# Substitutions in a minibinder against a Bacillota tyrosine phosphatase

The target was a protein tyrosine phosphatase from Bacillota. The modelled site consisted mostly of loops, mixing small polar, charged and hydrophobic side chains.

Target sequence: MKTILFICTGNTCRSIMGEALMKELLSKQPHTLGEVTVLSAGVSAASGEPASGQAVEVMNEKGISLGQHRATPISKSLIDEADLVLTMTANHKKVVLEIHPKAKDKVYTLKEYTGTVDSLDISDPFGQPVVIYRRSAEEIEGQLKQLLEKLEDEKNEKK

Starting binder, a helical design of 65 residues: QIEAYKNFPEINDLRHFLYHYRIIKERGNEEEIELMLRAFFPGAENHDEVIRQLERVEEEYLRSQ

The two are predicted to dock like this:
């Protein structure tokens, strides 16, 4: 497992928070995965857009800077580069697979991949107050901790 | 005829899509827009009609607030 790609709508909120939180988790906690590249993109991203102000605020509260982030639209080449593609919602997964049907074996919603059974989607905080963005970030972070556990287990099984 | 709004689980998802669509459209990158619309609405024959449908749903929602 070398490259993980997170996907949301615009790559200005959920997927960039997912990228940033995953990088932080991998840098701060012991793991046996070696070097992991974490990327993000959006299924309808306007290339070059900055992270939303609310996402920046929430990540700053965690000591993580998003000031250099610029939105990246999804592409077949990004999907090909990734070993695992994790979407924030089932609709994102559907769009990704329409773009690249051959990638079906490596594309999942984040919650589906971690085995969360209550829903498939991380709710979209778009257009809502910063407290909703903070809840979204907390949900994503919880899922990323489960993701790290799953990736560690899978590596141990393949040895 | 596709009921395009049904591709969005909540009105907020539809509004979020339209927000980014409008930014890309204003920049005038028609090829990027067409590729995006084909991915979101692969069965649609008329993407202008799809966008009008989504905009009508958004407008009706805003009037009901």
């Amino acid at each position: 497992m070398k490259t993980i790609l997170f996907i949301c709508t615009g790559n200005t909120c959920r997927s960039i928070m997912g990228e940033a939180l995953m990088k932080e988790l991998l840098s701060k906690q012991p793991h046996t995965l070696g070097e992991v590249t974490v990327l993000s993109a959006g299924v309808s991203a306007a290339s070059g857009e900055p992270a939303s102000g609310q996402a920046v605020e929430v990540m700053n509260e965690k000591g993580i800077s998003l000031g250099q982030h610029r939105a990246t639209p999804i592409s077949k080449s990004l999907i090909d580069e990734a070993d695992l593609v994790l979407t924030m919602t089932a609709n994102h997964k559907k769009v990704v697979l329409e773009i690249h049907p051959k990638a079906k074996d490596k594309v999942y919603t984040l919650k589906e991949y971690t085995g969360t059974v209550d829903s498939l989607d991380i709710s979209d905080p778009f257009g809502q107050p910063v407290v909703i963005y903070r809840r979204s970030a907390e949900e994503i972070e919880g899922q990323l901790k489960q993701l790290l556990e799953k990736l560690e287990d899978e590596k141990n099984e393949k040895k | 005829q596709i009921e395009a709004y049904k591709n969005f689980p909540e009105i907020n998802d539809l509004r979020h899509f339209l927000y980014h669509y409008r930014i890309i459209k204003e920049r005038g990158n028609e090829e990027e827009i067409e590729l995006m619309l084909r991915a979101f609405f692969p069965g649609a024959e008329n993407h202008d009609e799809v966008i009008r449908q989504l905009e009508r749903v958004e407008e009706e929602y805003l009037r009901s607030q």

Nothing was measured in a lab; the structures and the effects were all computed. Each trial made substitutions in the binder, working from the running best, which was initially the starting design.

## Trial 1: N12->Q + I23->W + I24->L + E32->D

With these substitutions, the predicted hold on the target was far looser. Binder N12 had hydrogen-bonded to the backbone of target D124 and F126, both isoleucines had rested against target A46, and binder E32 had been peripheral. The variant could not be placed reliably, so no single cause emerged.

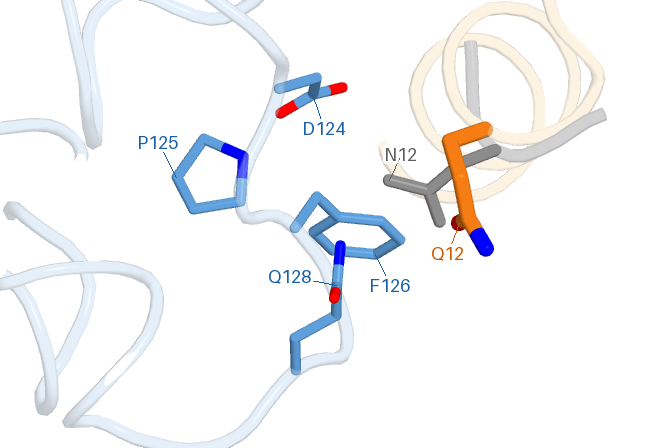
N12->Q near target D124, P125, F126 and Q128, with the old side chain gray, the new one orange and target residues blue. Throughout, dashed lines are the polar contacts of just the one model drawn; the text goes by what most predictions agree on, which may be fewer bonds.

## Trial 2: M36->F

On its own, M36->F appeared to strongly disfavor predicted binding. On helix 2, methionine had touched target S44. The ring also reached target A45, but binder N12 lost its hydrogen bond to the target D124 backbone. With these neighbors, fitting the ring may have shifted the binder.

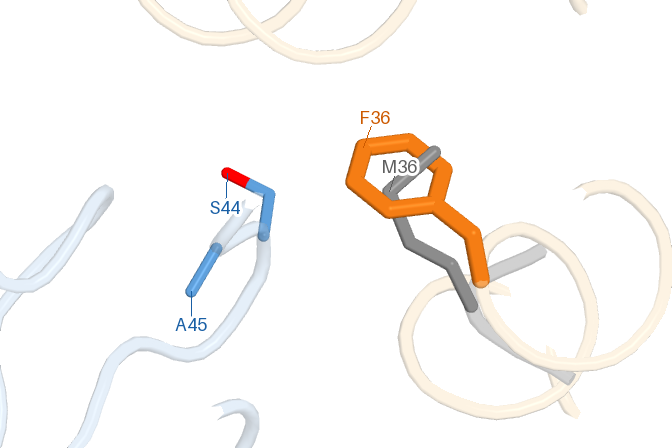
M36->F beside target S44 and A45, with the old binder overlaid on the new pose.

## Trial 3: D13->E + Y19->H + F40->Q

With this set, the binder was predicted to bind more avidly, and it became the running best. On helix 1, D13 had sat near the like charge of target D124. The longer glutamate remained near it but gained a salt bridge to target R14 and a hydrogen bond to target T9. Binder H19 still lay against target F126, while Q40 traded hydrophobic packing for a hydrogen bond to target S44. Glutamate's reach plausibly helped, though it was not tested alone.

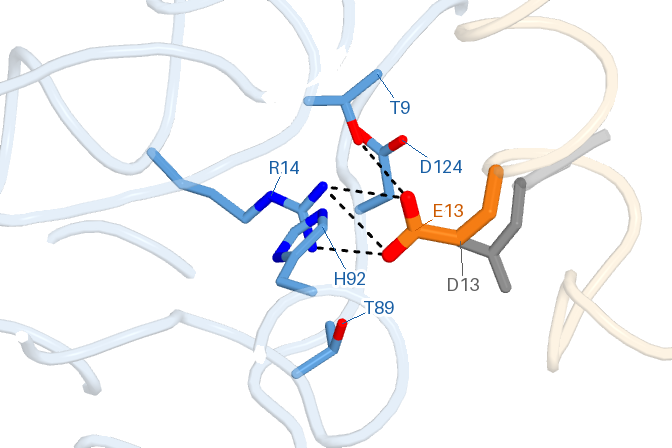
D13->E among target T9, R14, T89, H92 and D124.

## Trial 4: E10->Y + E13->K + R27->W + P42->N

Modelled with the target, this variant seemed a much weaker binder and had no dependable placement. It gave up the salt bridges from binder E13 to target R14 and from binder R27 to target E49, along with the original loop side chains beside target D124 and E98. Lysine near R14 might be repelled, but its share was unknown.

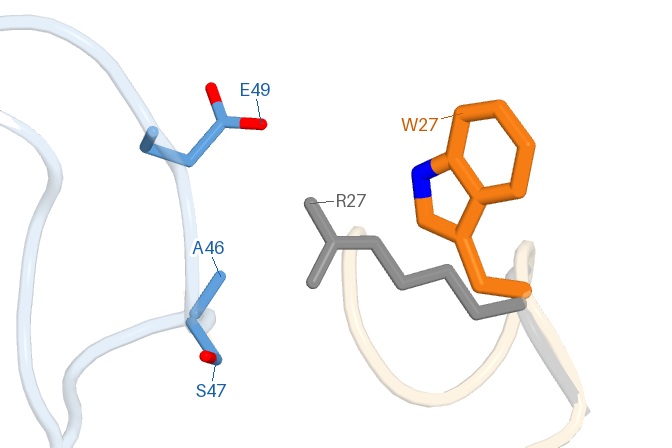
R27->W near target A46, S47 and E49, with the variant overlaid on the earlier pose.

## Trial 5: H20->N

H20->N tended to improve computed binding and was carried forward. On helix 1, histidine had leaned on target G10, whereas asparagine hydrogen-bonded to the backbone of target S44. The small amide probably matched that exposed backbone better than histidine had.

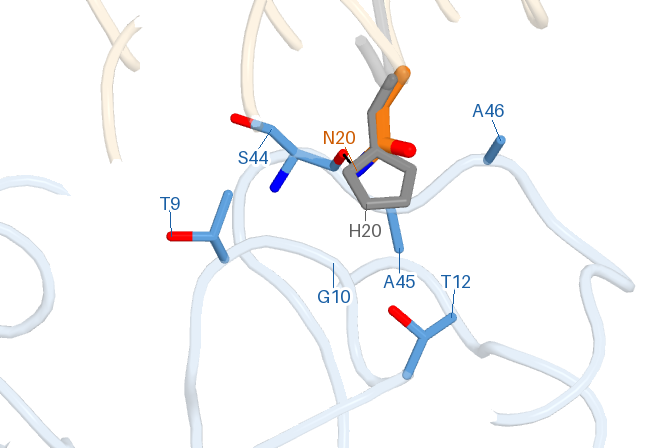
H20->N among target G10, T12, S44 and A46.

## Trial 6: I24->F

For I24->F, the predicted change in binding was a decrease. Isoleucine on helix 1 had touched target A46, and phenylalanine spread over target S44 and A45 too. The added contact did not explain the loss, although a rigid ring may have fitted this loop awkwardly.

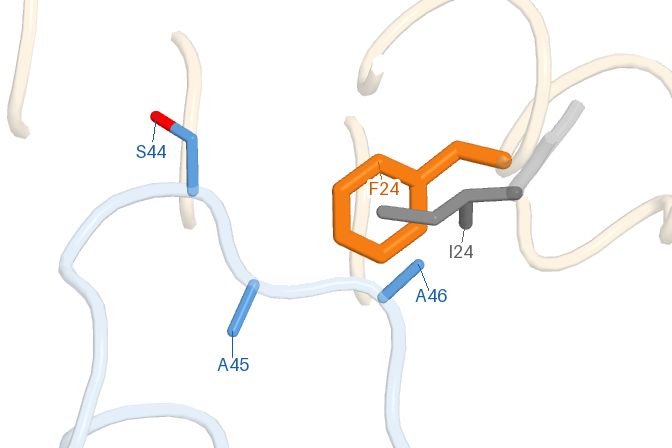
I24->F beside target S44, A45 and A46.

## Trial 7: E10->D + R15->P + H16->S

Together these loosened the modelled hold. Binder H16 had hydrogen-bonded to target D124 and nestled against target T9 and F126; serine kept only F126. Binder D10 sat near the like charge of target D121, and P15, though touching target F126, may have strained helix 1. Hydrogen bonds from binder N7 to target N91 and binder N20 to target S44 also disappeared.

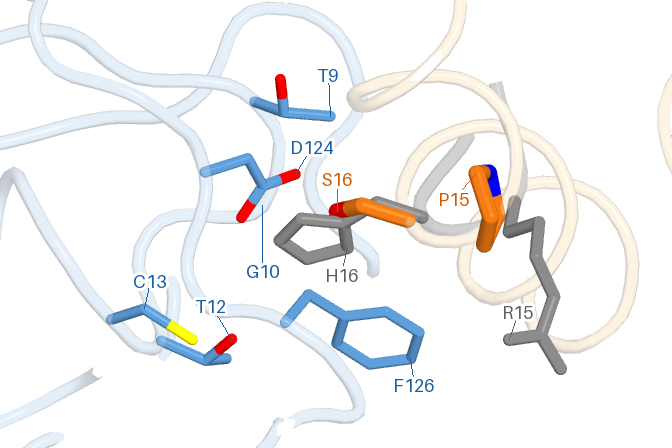
H16->S and R15->P near target T9, D124 and F126.

## Trial 8: E10->Y

Taken alone, E10->Y appeared neutral for predicted binding, so E10 stayed. This loop glutamate had touched target S123 and hydrogen-bonded to the target D124 backbone. Tyrosine instead lay against target D121 and hydrogen-bonded to it, apparently an even trade.

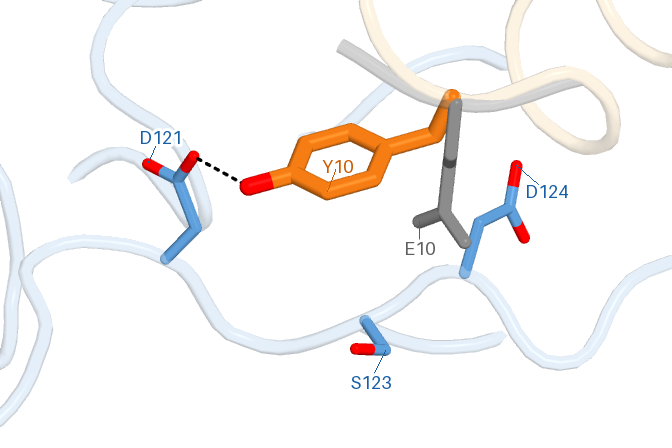
E10->Y near target D121, S123 and D124.

## Trial 9: R15->L

With R15->L, the binder was expected to bind much as before, and the running best stood. Arginine on helix 1 had only grazed target F126. Leucine met the ring more fully, but that hydrophobic contact brought no evident benefit.

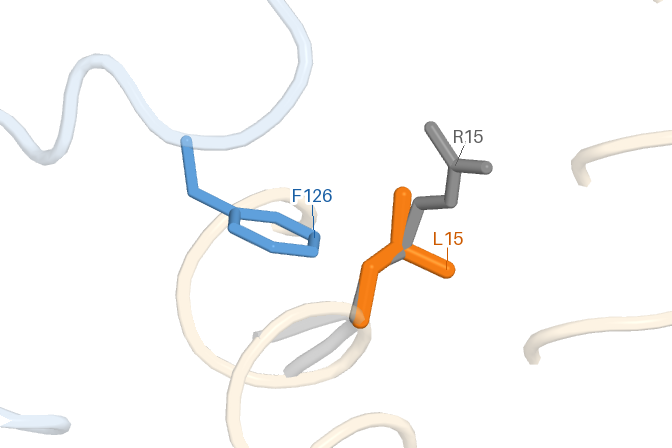
R15->L beside target F126.

## Trial 10: E32->D

The modelled E32->D variant seemed no different as a binder and was not kept. In the running best, this helix 2 glutamate hydrogen-bonded to the backbone of target S47. The shorter aspartate made no lasting contact, suggesting that the bond mattered little.

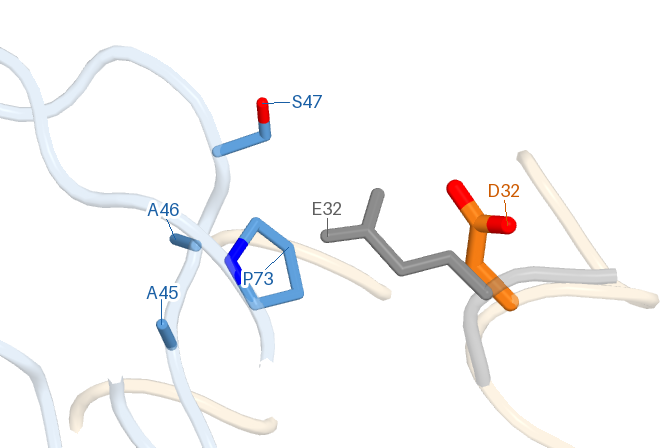
E32->D near target A45, A46, S47 and P73.

## Trial 11: N20->W

N20->W tended to leave computed binding alone, so asparagine stayed. Tryptophan replaced the hydrogen bond to target S44 with broad packing over target G10, T12, S44, A46 and E49. Meanwhile, binder N7 lost its bond to target N91, and binder E10 let go of target S123 and D124. Gains and losses may have cancelled.

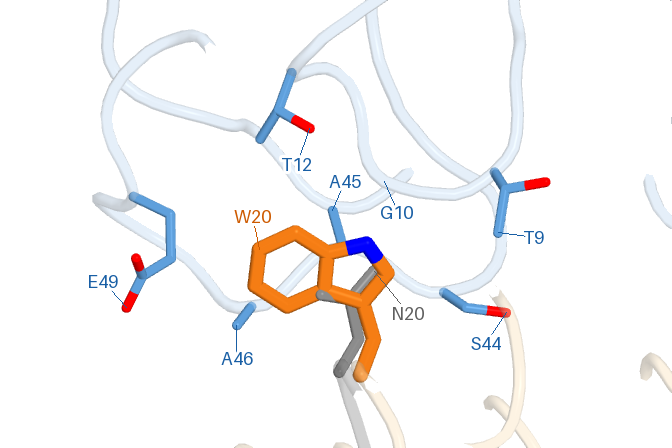
N20->W among target G10, T12, S44, A46 and E49.

## Trial 12: A39->Y

For A39->Y, the predicted change in binding was essentially none, and alanine remained. Alanine on helix 2 already touched target I99. Tyrosine added contact with target E98, perhaps too exposed to contribute much.

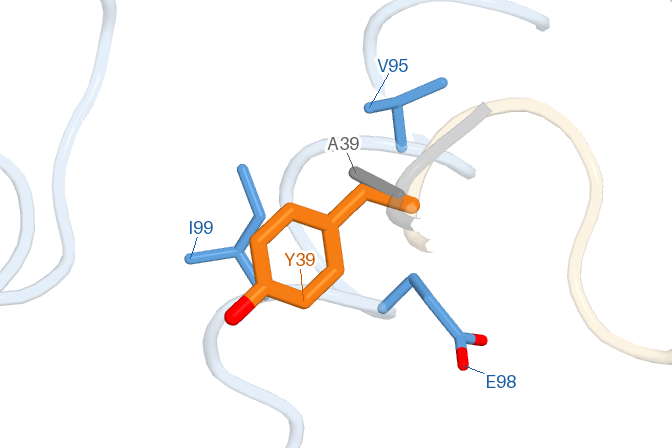
A39->Y near target V95, E98 and I99.

## Trial 13: I23->V

I23->V left the predicted hold neither tighter nor looser and was not retained. The shorter helix 1 side chain kept target A46 but no longer reached target E49, so that extra packing seemed dispensable.

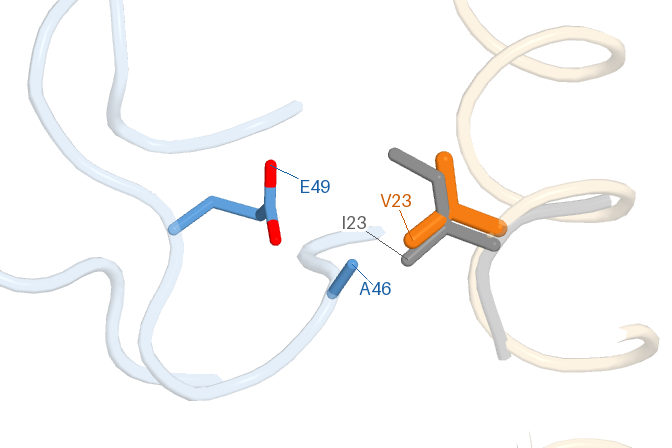
I23->V beside target A46 and E49.

## Trial 14: F8->N

By itself, F8->N appeared to disfavor modelled binding. Neither residue at this loop position touched the target consistently. Binder N7 and E10 lost their contacts with target N91, S123 and D124, but the same losses had been tolerated in trial 11. Perhaps phenylalanine braced the binder's loop, and here no new packing compensated.

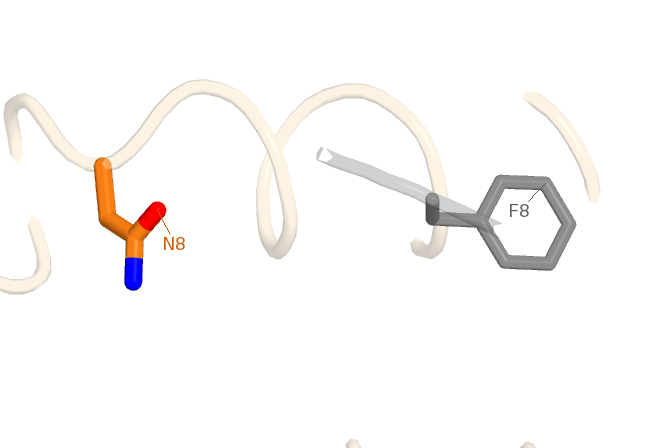
F8->N with the old binder overlaid on the new pose and no target residue near enough to draw.

## Trial 15: E10->H + N12->M + E13->T + H16->W

With this set, the binder was predicted to bind far less avidly. Every replaced residue had contacted target D124, and binder E13 had also paired with target R14. No trustworthy arrangement of the complex emerged, plausibly because so much of this polar network was replaced at once.

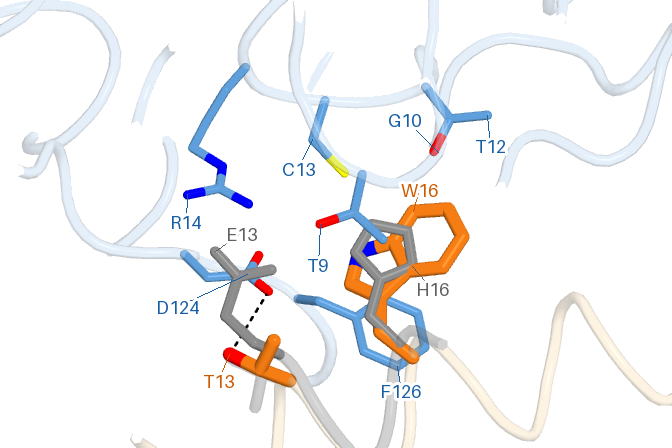
H16->W and E13->T near target T9, R14, D124 and F126.

## Trial 16: N7->A + E32->L + L35->F + M36->F

This variant, as modelled, seemed a stronger binder and became the running best. On helix 2, L32 exchanged a hydrogen bond to target S47 for contact with target P73. Binder F35 reached target I74 and I99, where leucine had made no steady contact, and binder F36 extended from target S44 to V43, A45 and P73. Binder A7 only brushed target N91, losing the backbone hydrogen bond.

M36->F had fared badly alone in trial 2, so its effect seemed to depend on context. A continuous hydrophobic face, or the substitutions already carried forward, may have accommodated the ring.

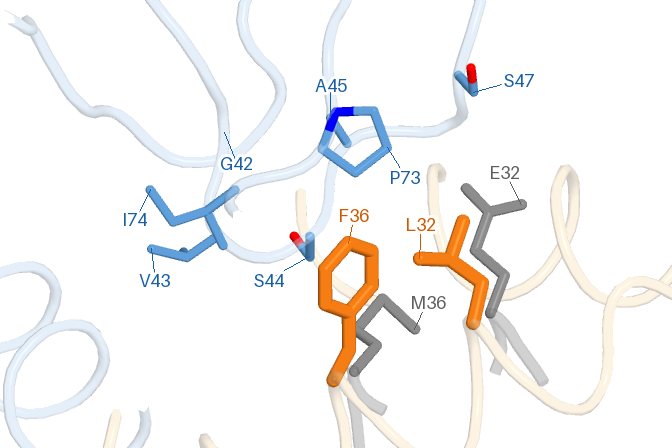
M36->F and E32->L near target V43, S44, A45, P73 and I74.

## Trial 17: E13->Q + I23->Y + F35->M

This combination sharply worsened computed binding and left the binder's position uncertain. Glutamine lacked the charge that binder E13 had offered target R14, tyrosine added bulk where isoleucine had met target A46 and E49, and methionine replaced the ring against target I74 and I99. Any of these could have contributed.

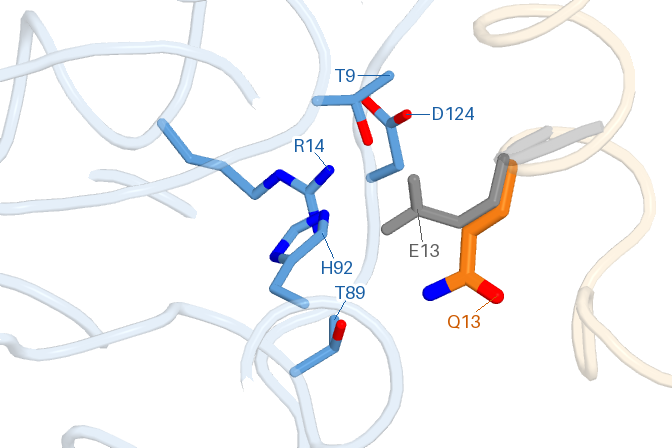
E13->Q near target T9, R14 and D124, with the variant overlaid on the earlier pose.

## Trial 18: F17->L + H19->N + N20->L + Q40->G

Here the predicted change in binding was a large decrease, with no reliable placement. Binder F17 and H19 had rested against target S44 and F126, respectively. Binder N20 had hydrogen-bonded to target S44, and binder Q40, by this stage, to target N91. Lost rings, lost amides and a glycine in helix 2 were all plausible causes.

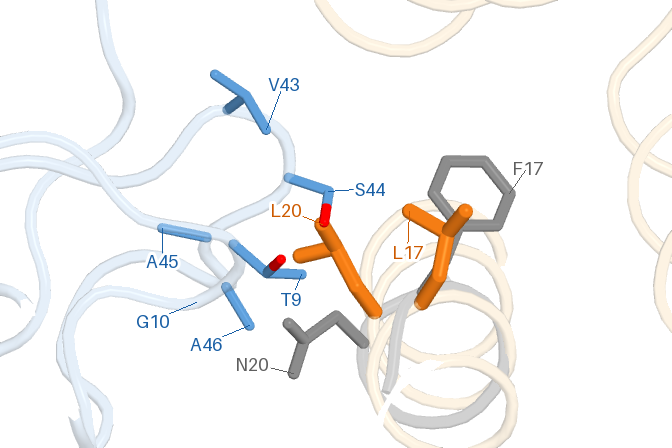
N20->L and F17->L near target G10, V43, S44 and A46, with the variant overlaid on the earlier pose.

## What this target wants from a binder

The overall best came from trial 16 and carried N7->A + D13->E + Y19->H + H20->N + E32->L + L35->F + M36->F + F40->Q. Its interface was confidently modelled, and its predicted binding was far better than the starting design's.

Final sequence: QIEAYKAFPEINELRHFLHNYRIIKERGNEELIEFFLRAQFPGAENHDEVIRQLERVEEEYLRSQ

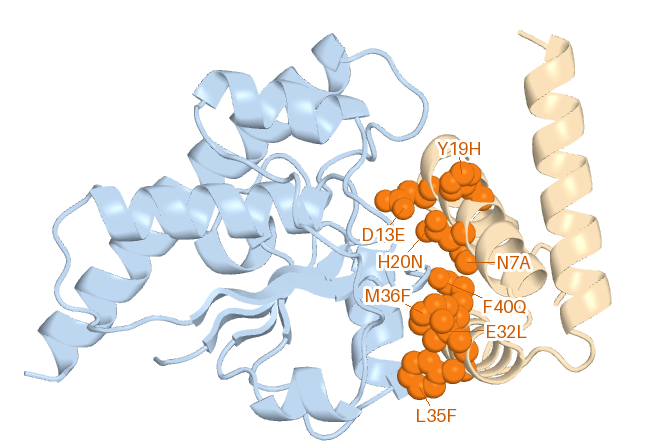
The final complex, with the target pale blue, the binder pale orange and side chains that differ from the start as orange spheres.

On helix 1, the predictions favored glutamate at 13 reaching target R14 and T9, with binder N12 and H16 hydrogen-bonding to target D124 and rings at 16 and 19 against target F126. Binder F17 lay on target S44, and binder R27 paired with target E49. These positions changed only in groups, so their individual importance remained inferred. At position 20, asparagine bonding to the target S44 backbone was preferred to histidine, and tryptophan did about as well.

On helix 2, the predictions favored a combined hydrophobic face of L32, F35 and F36 over target V43, P73, I74 and I99, with a polar Q40 toward target N91. Positions 10, 15, 23, 32 and 39 each tolerated the single substitution tried.

The predictions argued against phenylalanine at 24, phenylalanine at 36 alone in the starting design, asparagine in place of binder F8, and wholesale replacement of the polar residues facing target R14 and D124.